# Side-chain changes in a minibinder against a Mycobacteroides protein

The site on this limonene-1,2-epoxide hydrolase domain-containing protein from Mycobacteroides posed a problem of mixed chemistry. A helical minibinder of 68 residues had to cover leucines, valines and phenylalanines spread across helices, strands and loops, while also accommodating charged arginines and a few polar groups.

Target sequence: MVTAGSPTTLDAGAIVTRFLEAVQNDDIDFARDVLDENIVYQNVGLPTIRGKQAVLRLFGALENTSFGFEVDIHRTTTNGYTVMNERHDALIFGPLRTQFWVCGVFEVSERGTITLWRDYFDFAAVSRAFLRGLVGIVVPSLRARF

Starting binder sequence: SKKGHRLKVFFENPENLLDYIEDPDDLEELLQAIRDTLFAIMYIPDEEVLKKAIKRVLEVIEKIANSL

All structures and binding outcomes here were computed, not measured. Each mutant carried one change in the binder and was compared with the reference, meaning the best design up to that point.

## 1. Pro45 to Lys

Pro45, in the binder's loop between helices 3 and 4, rested against target Leu58, Ala61 and Phe67. Changing it to Lys improved predicted binding, and the mutant became the reference. Lysine touched the same residues, so the gain may have come from freeing the loop of proline's rigid ring.

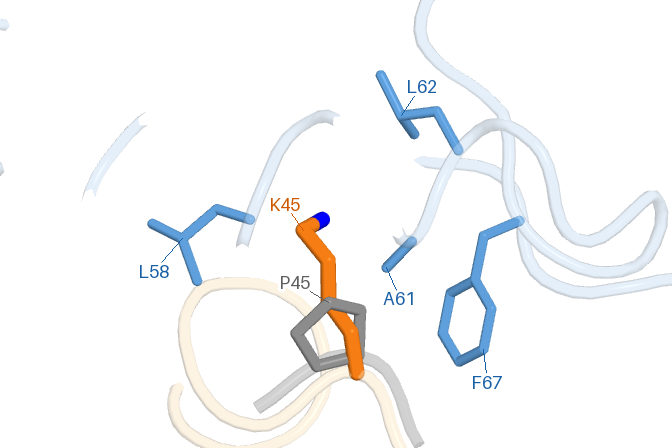
Pro45 to Lys beside target Leu58, Ala61, Leu62 and Phe67, with the old side chain gray, the new one orange and target residues blue. Here and below, any dashes link polar atoms that lie close in one sampled model; the text follows the consensus of the predictions, so the two can differ.

## 2. Glu12 to Leu

Glu12, in binder helix 1, only grazed target Leu142. With Leu there, predicted binding was unchanged and the reference stood. The leucine found no lasting partner, which suggested that its hydrophobic surface lay too far from the target to be useful.

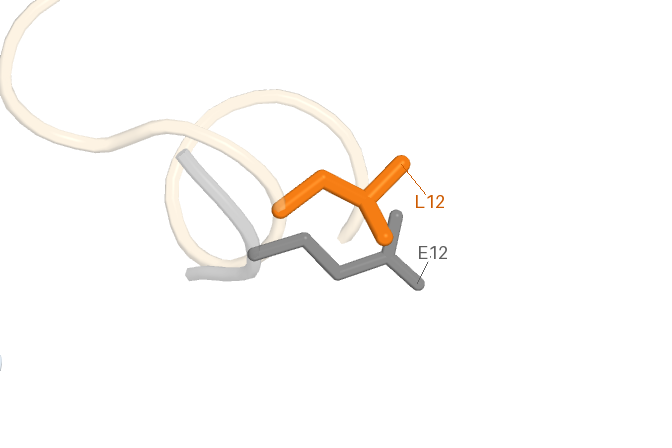
Glu12 to Leu, with no target residue near enough to draw.

## 3. Leu31 to Glu

Leu31, in binder helix 3, lay against target Phe123. The Glu mutant came out level in the prediction and was set aside. Glutamate made no steady contact, and binder Glu15 lost its salt bridge to target Arg132, so neither interaction appeared essential.

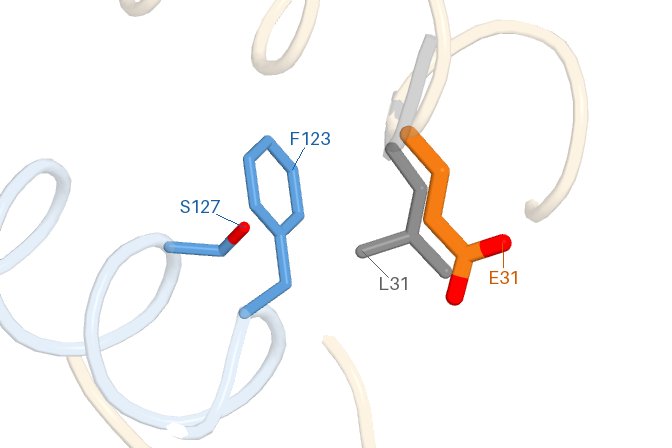
Leu31 to Glu near target Phe123 and Ser127.

## 4. Thr37 to Phe

Binder Thr37, also in helix 3, touched target Phe130. Replacing it with Phe made no clear difference to predicted binding, so threonine stayed. The ring kept that contact and reached target Leu96, but the wider coverage apparently added little.

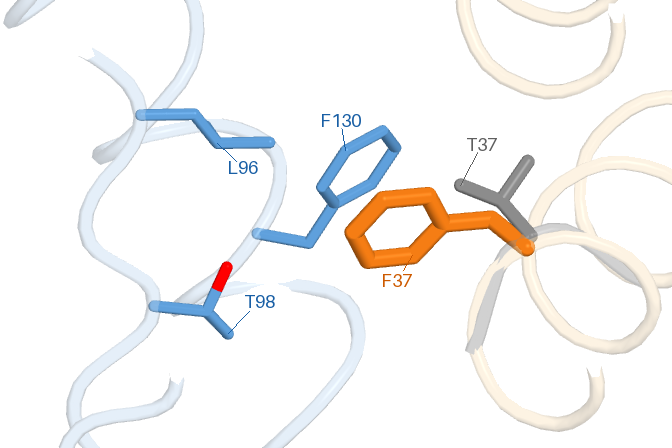
Thr37 to Phe with target Leu96, Thr98 and Phe130.

## 5. Leu50 to Val

In binder helix 4, Leu50 sat against target Phe67 and Phe93. The Val mutant came out ahead in the prediction and became the reference, retaining Lys45. Valine still met both rings. Binder Tyr43 gained contact with target Leu58, binder Lys45 traded target Ala61 for Leu62, and binder Ile41 left target Leu91. The shorter side chain may have let this region settle more comfortably.

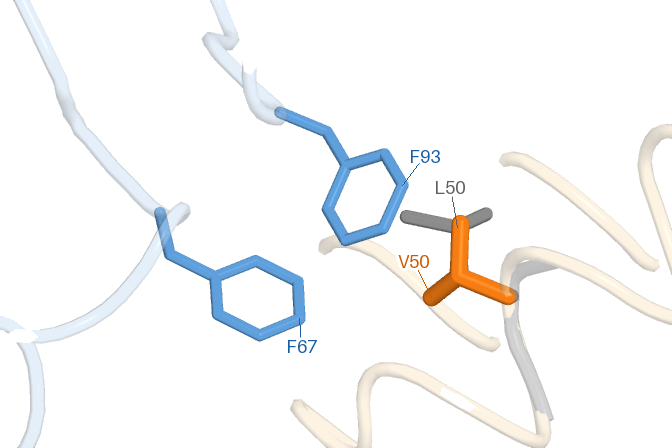
Leu50 to Val beside target Phe67 and Phe93.

## 6. Ile44 to Gln

Ile44, at the end of binder helix 3, had no lasting contact with the target. Predicted binding was unchanged with Gln, which was not kept. Glutamine found no partner either, consistent with a position outside the interface.

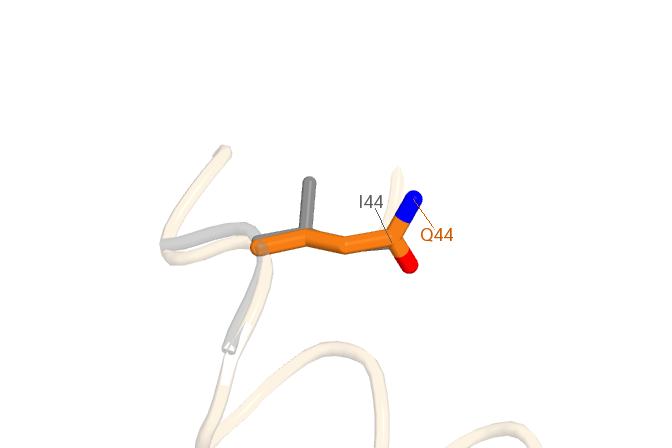
Ile44 to Gln, with no target residue within drawing range.

## 7. Phe11 to Leu

Phe11, in binder helix 1, leaned on target Val139 in the reference. A change to Leu left predicted binding about the same and was dropped. Leucine only brushed target Leu142, suggesting that the ring's contact had contributed little.

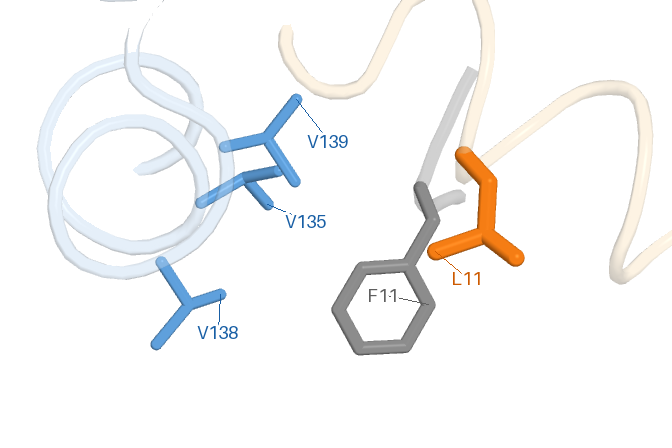
Phe11 to Leu near target Val135, Val138 and Val139.

## 8. Lys45 to Trp

The binder's loop residue Lys45 lay along target Leu58, Leu62 and Phe67. Trp in its place reduced predicted binding, and lysine was retained. Tryptophan kept those partners and added target Ala61, while binder Leu31 and Tyr43 lost contact with target Phe123 and Leu58, respectively. Those losses also occurred in neutral mutants, so a likelier cause was an awkward fit of the bulky, rigid indole.

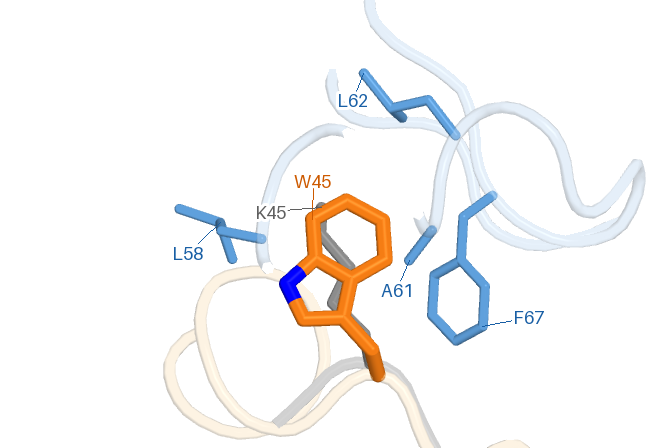
Lys45 to Trp with target Leu58, Ala61, Leu62 and Phe67.

## 9. Phe11 to Tyr

Binder Phe11, still resting on target Val139, was changed to Tyr. The mutant matched the reference in the prediction and did not replace it. Tyrosine touched target Val135 instead. Together with the leucine result, this implied a tolerant edge of the interface.

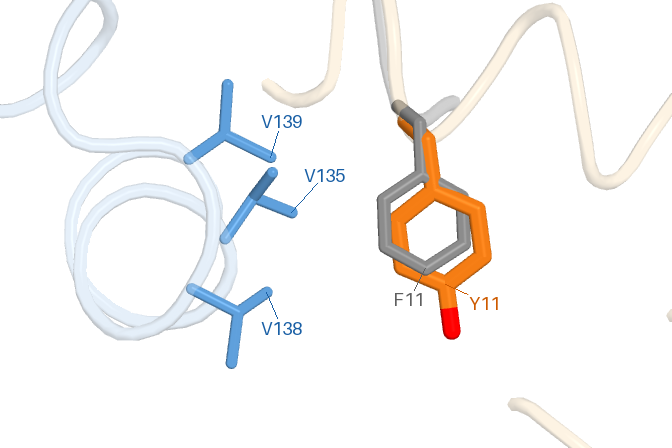
Phe11 to Tyr near target Val135, Val138 and Val139.

## 10. Arg6 to Phe

Arg6, in binder helix 1, made no steady contact with the target. Predicted binding was improved by Phe, which joined Lys45 and Val50 in the reference. Phenylalanine did not engage the target either, although binder Pro14 gained contact with target Leu131. Direct contacts did not explain the result; the ring may have helped organize the binder's own fold.

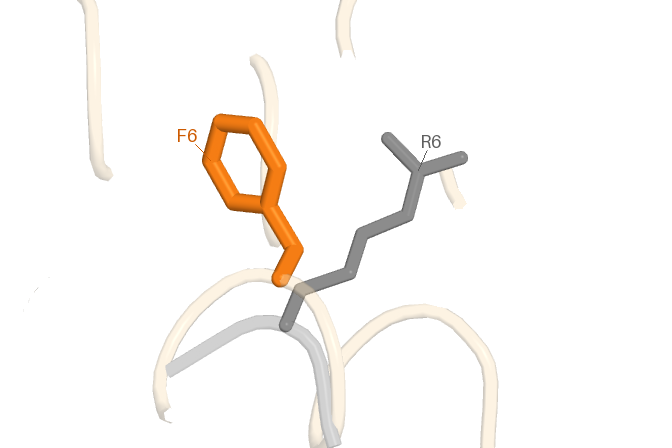
Arg6 to Phe, with no target residue close enough to show.

## 11. Tyr43 to Phe

Tyr43, in binder helix 3, formed hydrogen bonds to target Asn43 and the backbone of target Pro47, and nestled against target Leu46, Pro47 and Ile49. The Phe mutant finished level in the prediction, so tyrosine stayed. Without the hydroxyl, both hydrogen bonds disappeared and the ring touched target Leu46, Ile49 and Leu58. The bonds may have done little more than repay the cost of taking polar groups out of water.

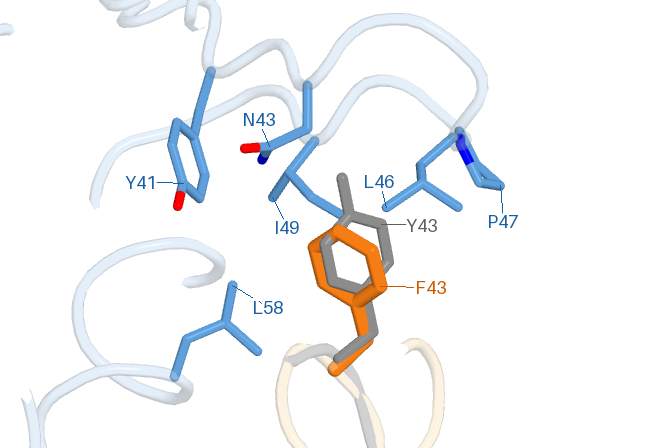
Binder Tyr43 to Phe among target Tyr41, Asn43, Leu46, Pro47, Ile49 and Leu58.

## 12. Lys45 to Gly

In this reference, binder Lys45 touched target Leu58 and Phe67 and formed a hydrogen bond to that leucine's backbone. With Gly, predicted binding was unchanged, and the reference held. Glycine merely skimmed target Ala61 and Phe67. This supported the inference that the earlier gain owed more to removing proline than to adding lysine.

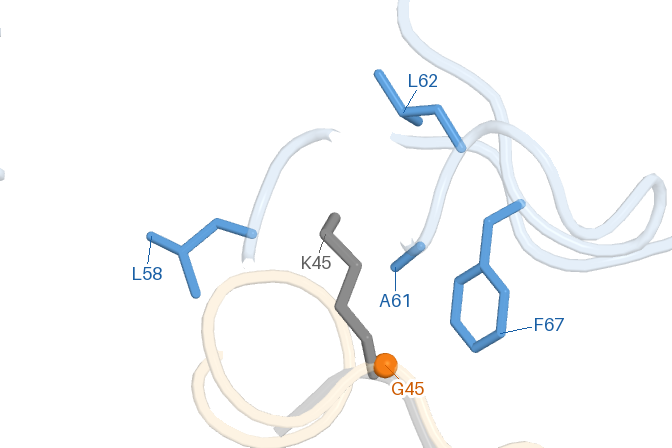
Lys45 to Gly beside target Leu58, Ala61, Leu62 and Phe67.

## 13. Glu15 to Ile

Glu15, in binder helix 2, lay against target Arg128 and Arg132, with a backbone hydrogen bond to the first and a salt bridge to the second. Ile came out neither ahead nor behind in the prediction and was not adopted. It preserved the interactions with target Arg128 but lost those with Arg132. Competition from water may have limited the value of the charge pair.

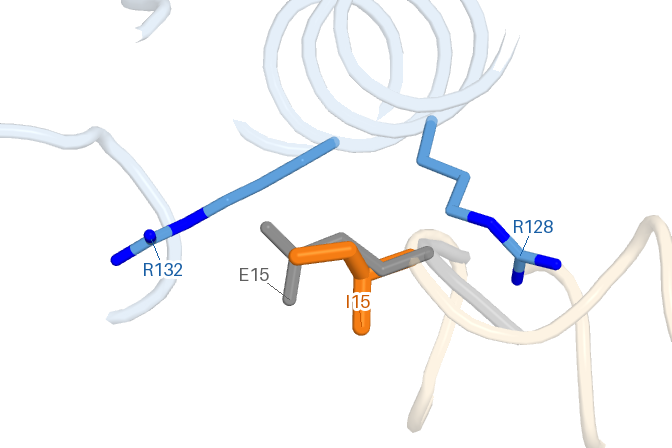
Glu15 to Ile with target Arg128 and Arg132.

## 14. Ile61 to Leu

Ile61, in binder helix 4, had only a glancing contact with target Leu131. Predicted binding held steady with Leu, and isoleucine remained. The contact was still marginal, so rearranging the branches of this side chain probably mattered little to the target.

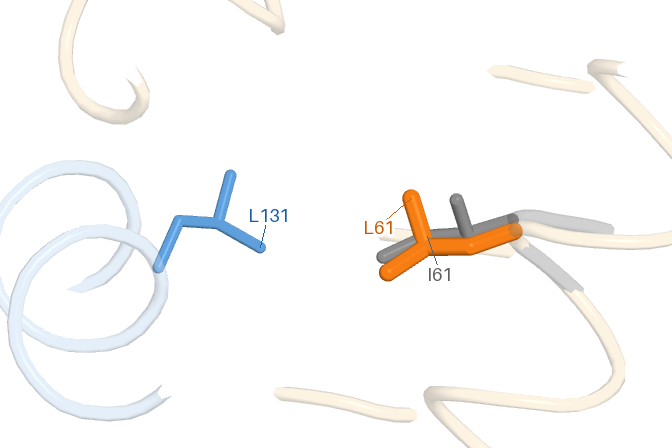
Ile61 to Leu near target Leu131.

## 15. Glu15 to Gln

Binder Glu15, the partner of target Arg128 and Arg132, was changed to its neutral amide, Gln. The prediction showed no clear shift in binding, and glutamate stayed. Like isoleucine, glutamine kept the backbone hydrogen bond and contact with target Arg128 while losing Arg132, again suggesting that the charge was dispensable.

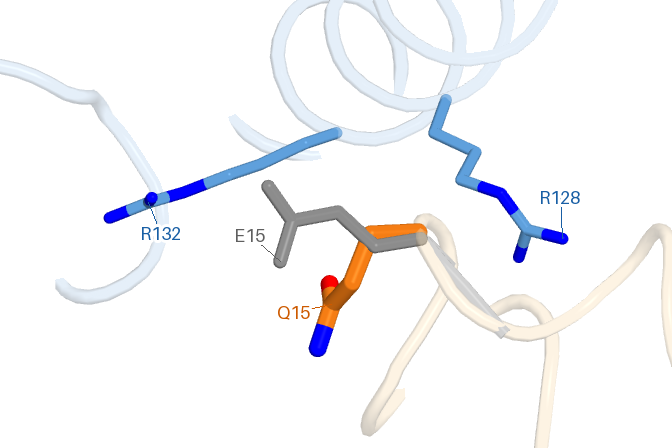
Glu15 to Gln with target Arg128 and Arg132.

## 16. Leu18 to Trp

Leu18, in binder helix 2, sat against target Arg128 and Leu131. Trp left predicted binding unchanged and was not carried forward. The indole also reached target Ala124 and Ser127, and binder Asn16 gained a hydrogen bond to target Arg128. However, binder Leu17, Leu31 and Arg35 each lost an interaction, so gains and losses may have cancelled.

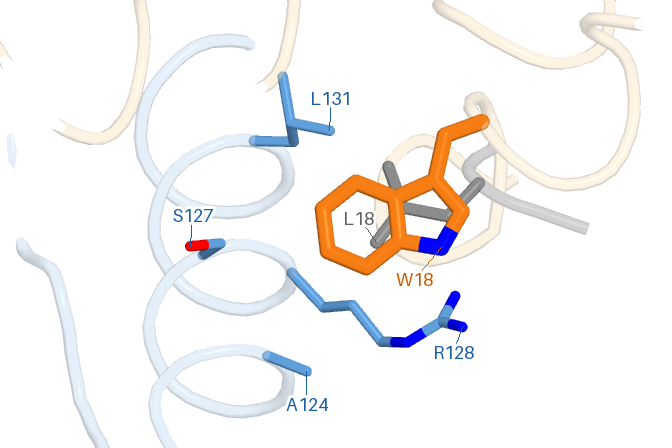
Leu18 to Trp beside target Ala124, Ser127, Arg128 and Leu131.

## 17. Leu31 to Ile

Binder Leu31, in contact with target Phe123, was changed to Ile. The mutant tied with the reference in the prediction and was set aside. Isoleucine scarcely reached the ring, which, as with glutamate, suggested that little depended on this contact.

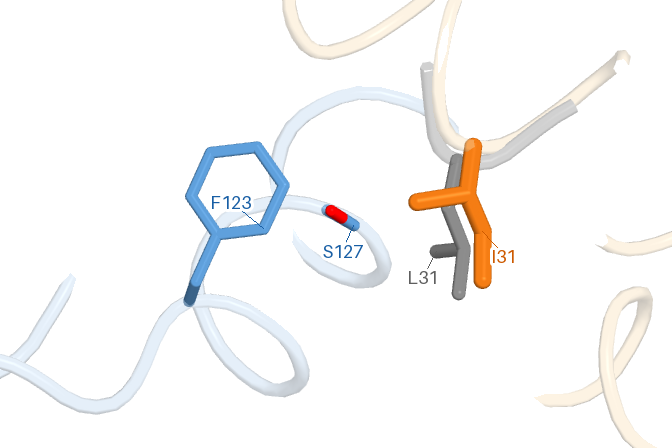
Leu31 to Ile near target Phe123 and Ser127.

## The final design and the target's preferences

The best design combined Pro45 to Lys, Leu50 to Val and Arg6 to Phe. It came out far ahead of the start in predicted binding, with a confidently modelled interface.

Final binder sequence: SKKGHFLKVFFENPENLLDYIEDPDDLEELLQAIRDTLFAIMYIKDEEVVKKAIKRVLEVIEKIANSL

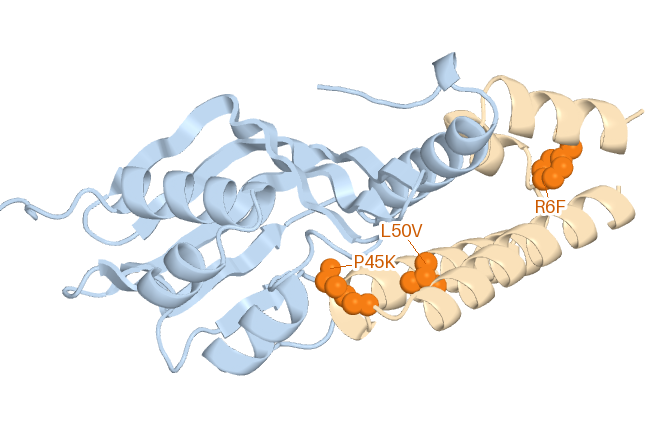
The final complex, with the target pale blue, the binder pale orange and side chains that differ from the start as orange spheres.

The predictions favored a largely hydrophobic binding face. Binder Pro14, Leu17, Leu18, Ile34, Leu38, Val57 and Leu58 covered the target helix bearing Phe130 and Leu131. Binder Phe39, Met42 and an aromatic ring at position 43 met the target loop around Leu46 and Pro47, while binder Val50 and Ile54 covered target Phe93. Polar links included binder Asp19 to target Arg128 and binder Glu47 to target Ser66. Most of these positions were never varied, so their roles rested on modelled contacts alone.

Among the binder positions varied, the predictions favored compact Val over Leu at 50, Phe over Arg at 6, and a flexible residue such as Lys or Gly at 45, where Pro and Trp were the residues to avoid. They gave no clear reward for larger rings at 18 or 37, the charge at 15 or the hydroxyl at 43, suggesting that a comfortable fit counted for more than additional contacts.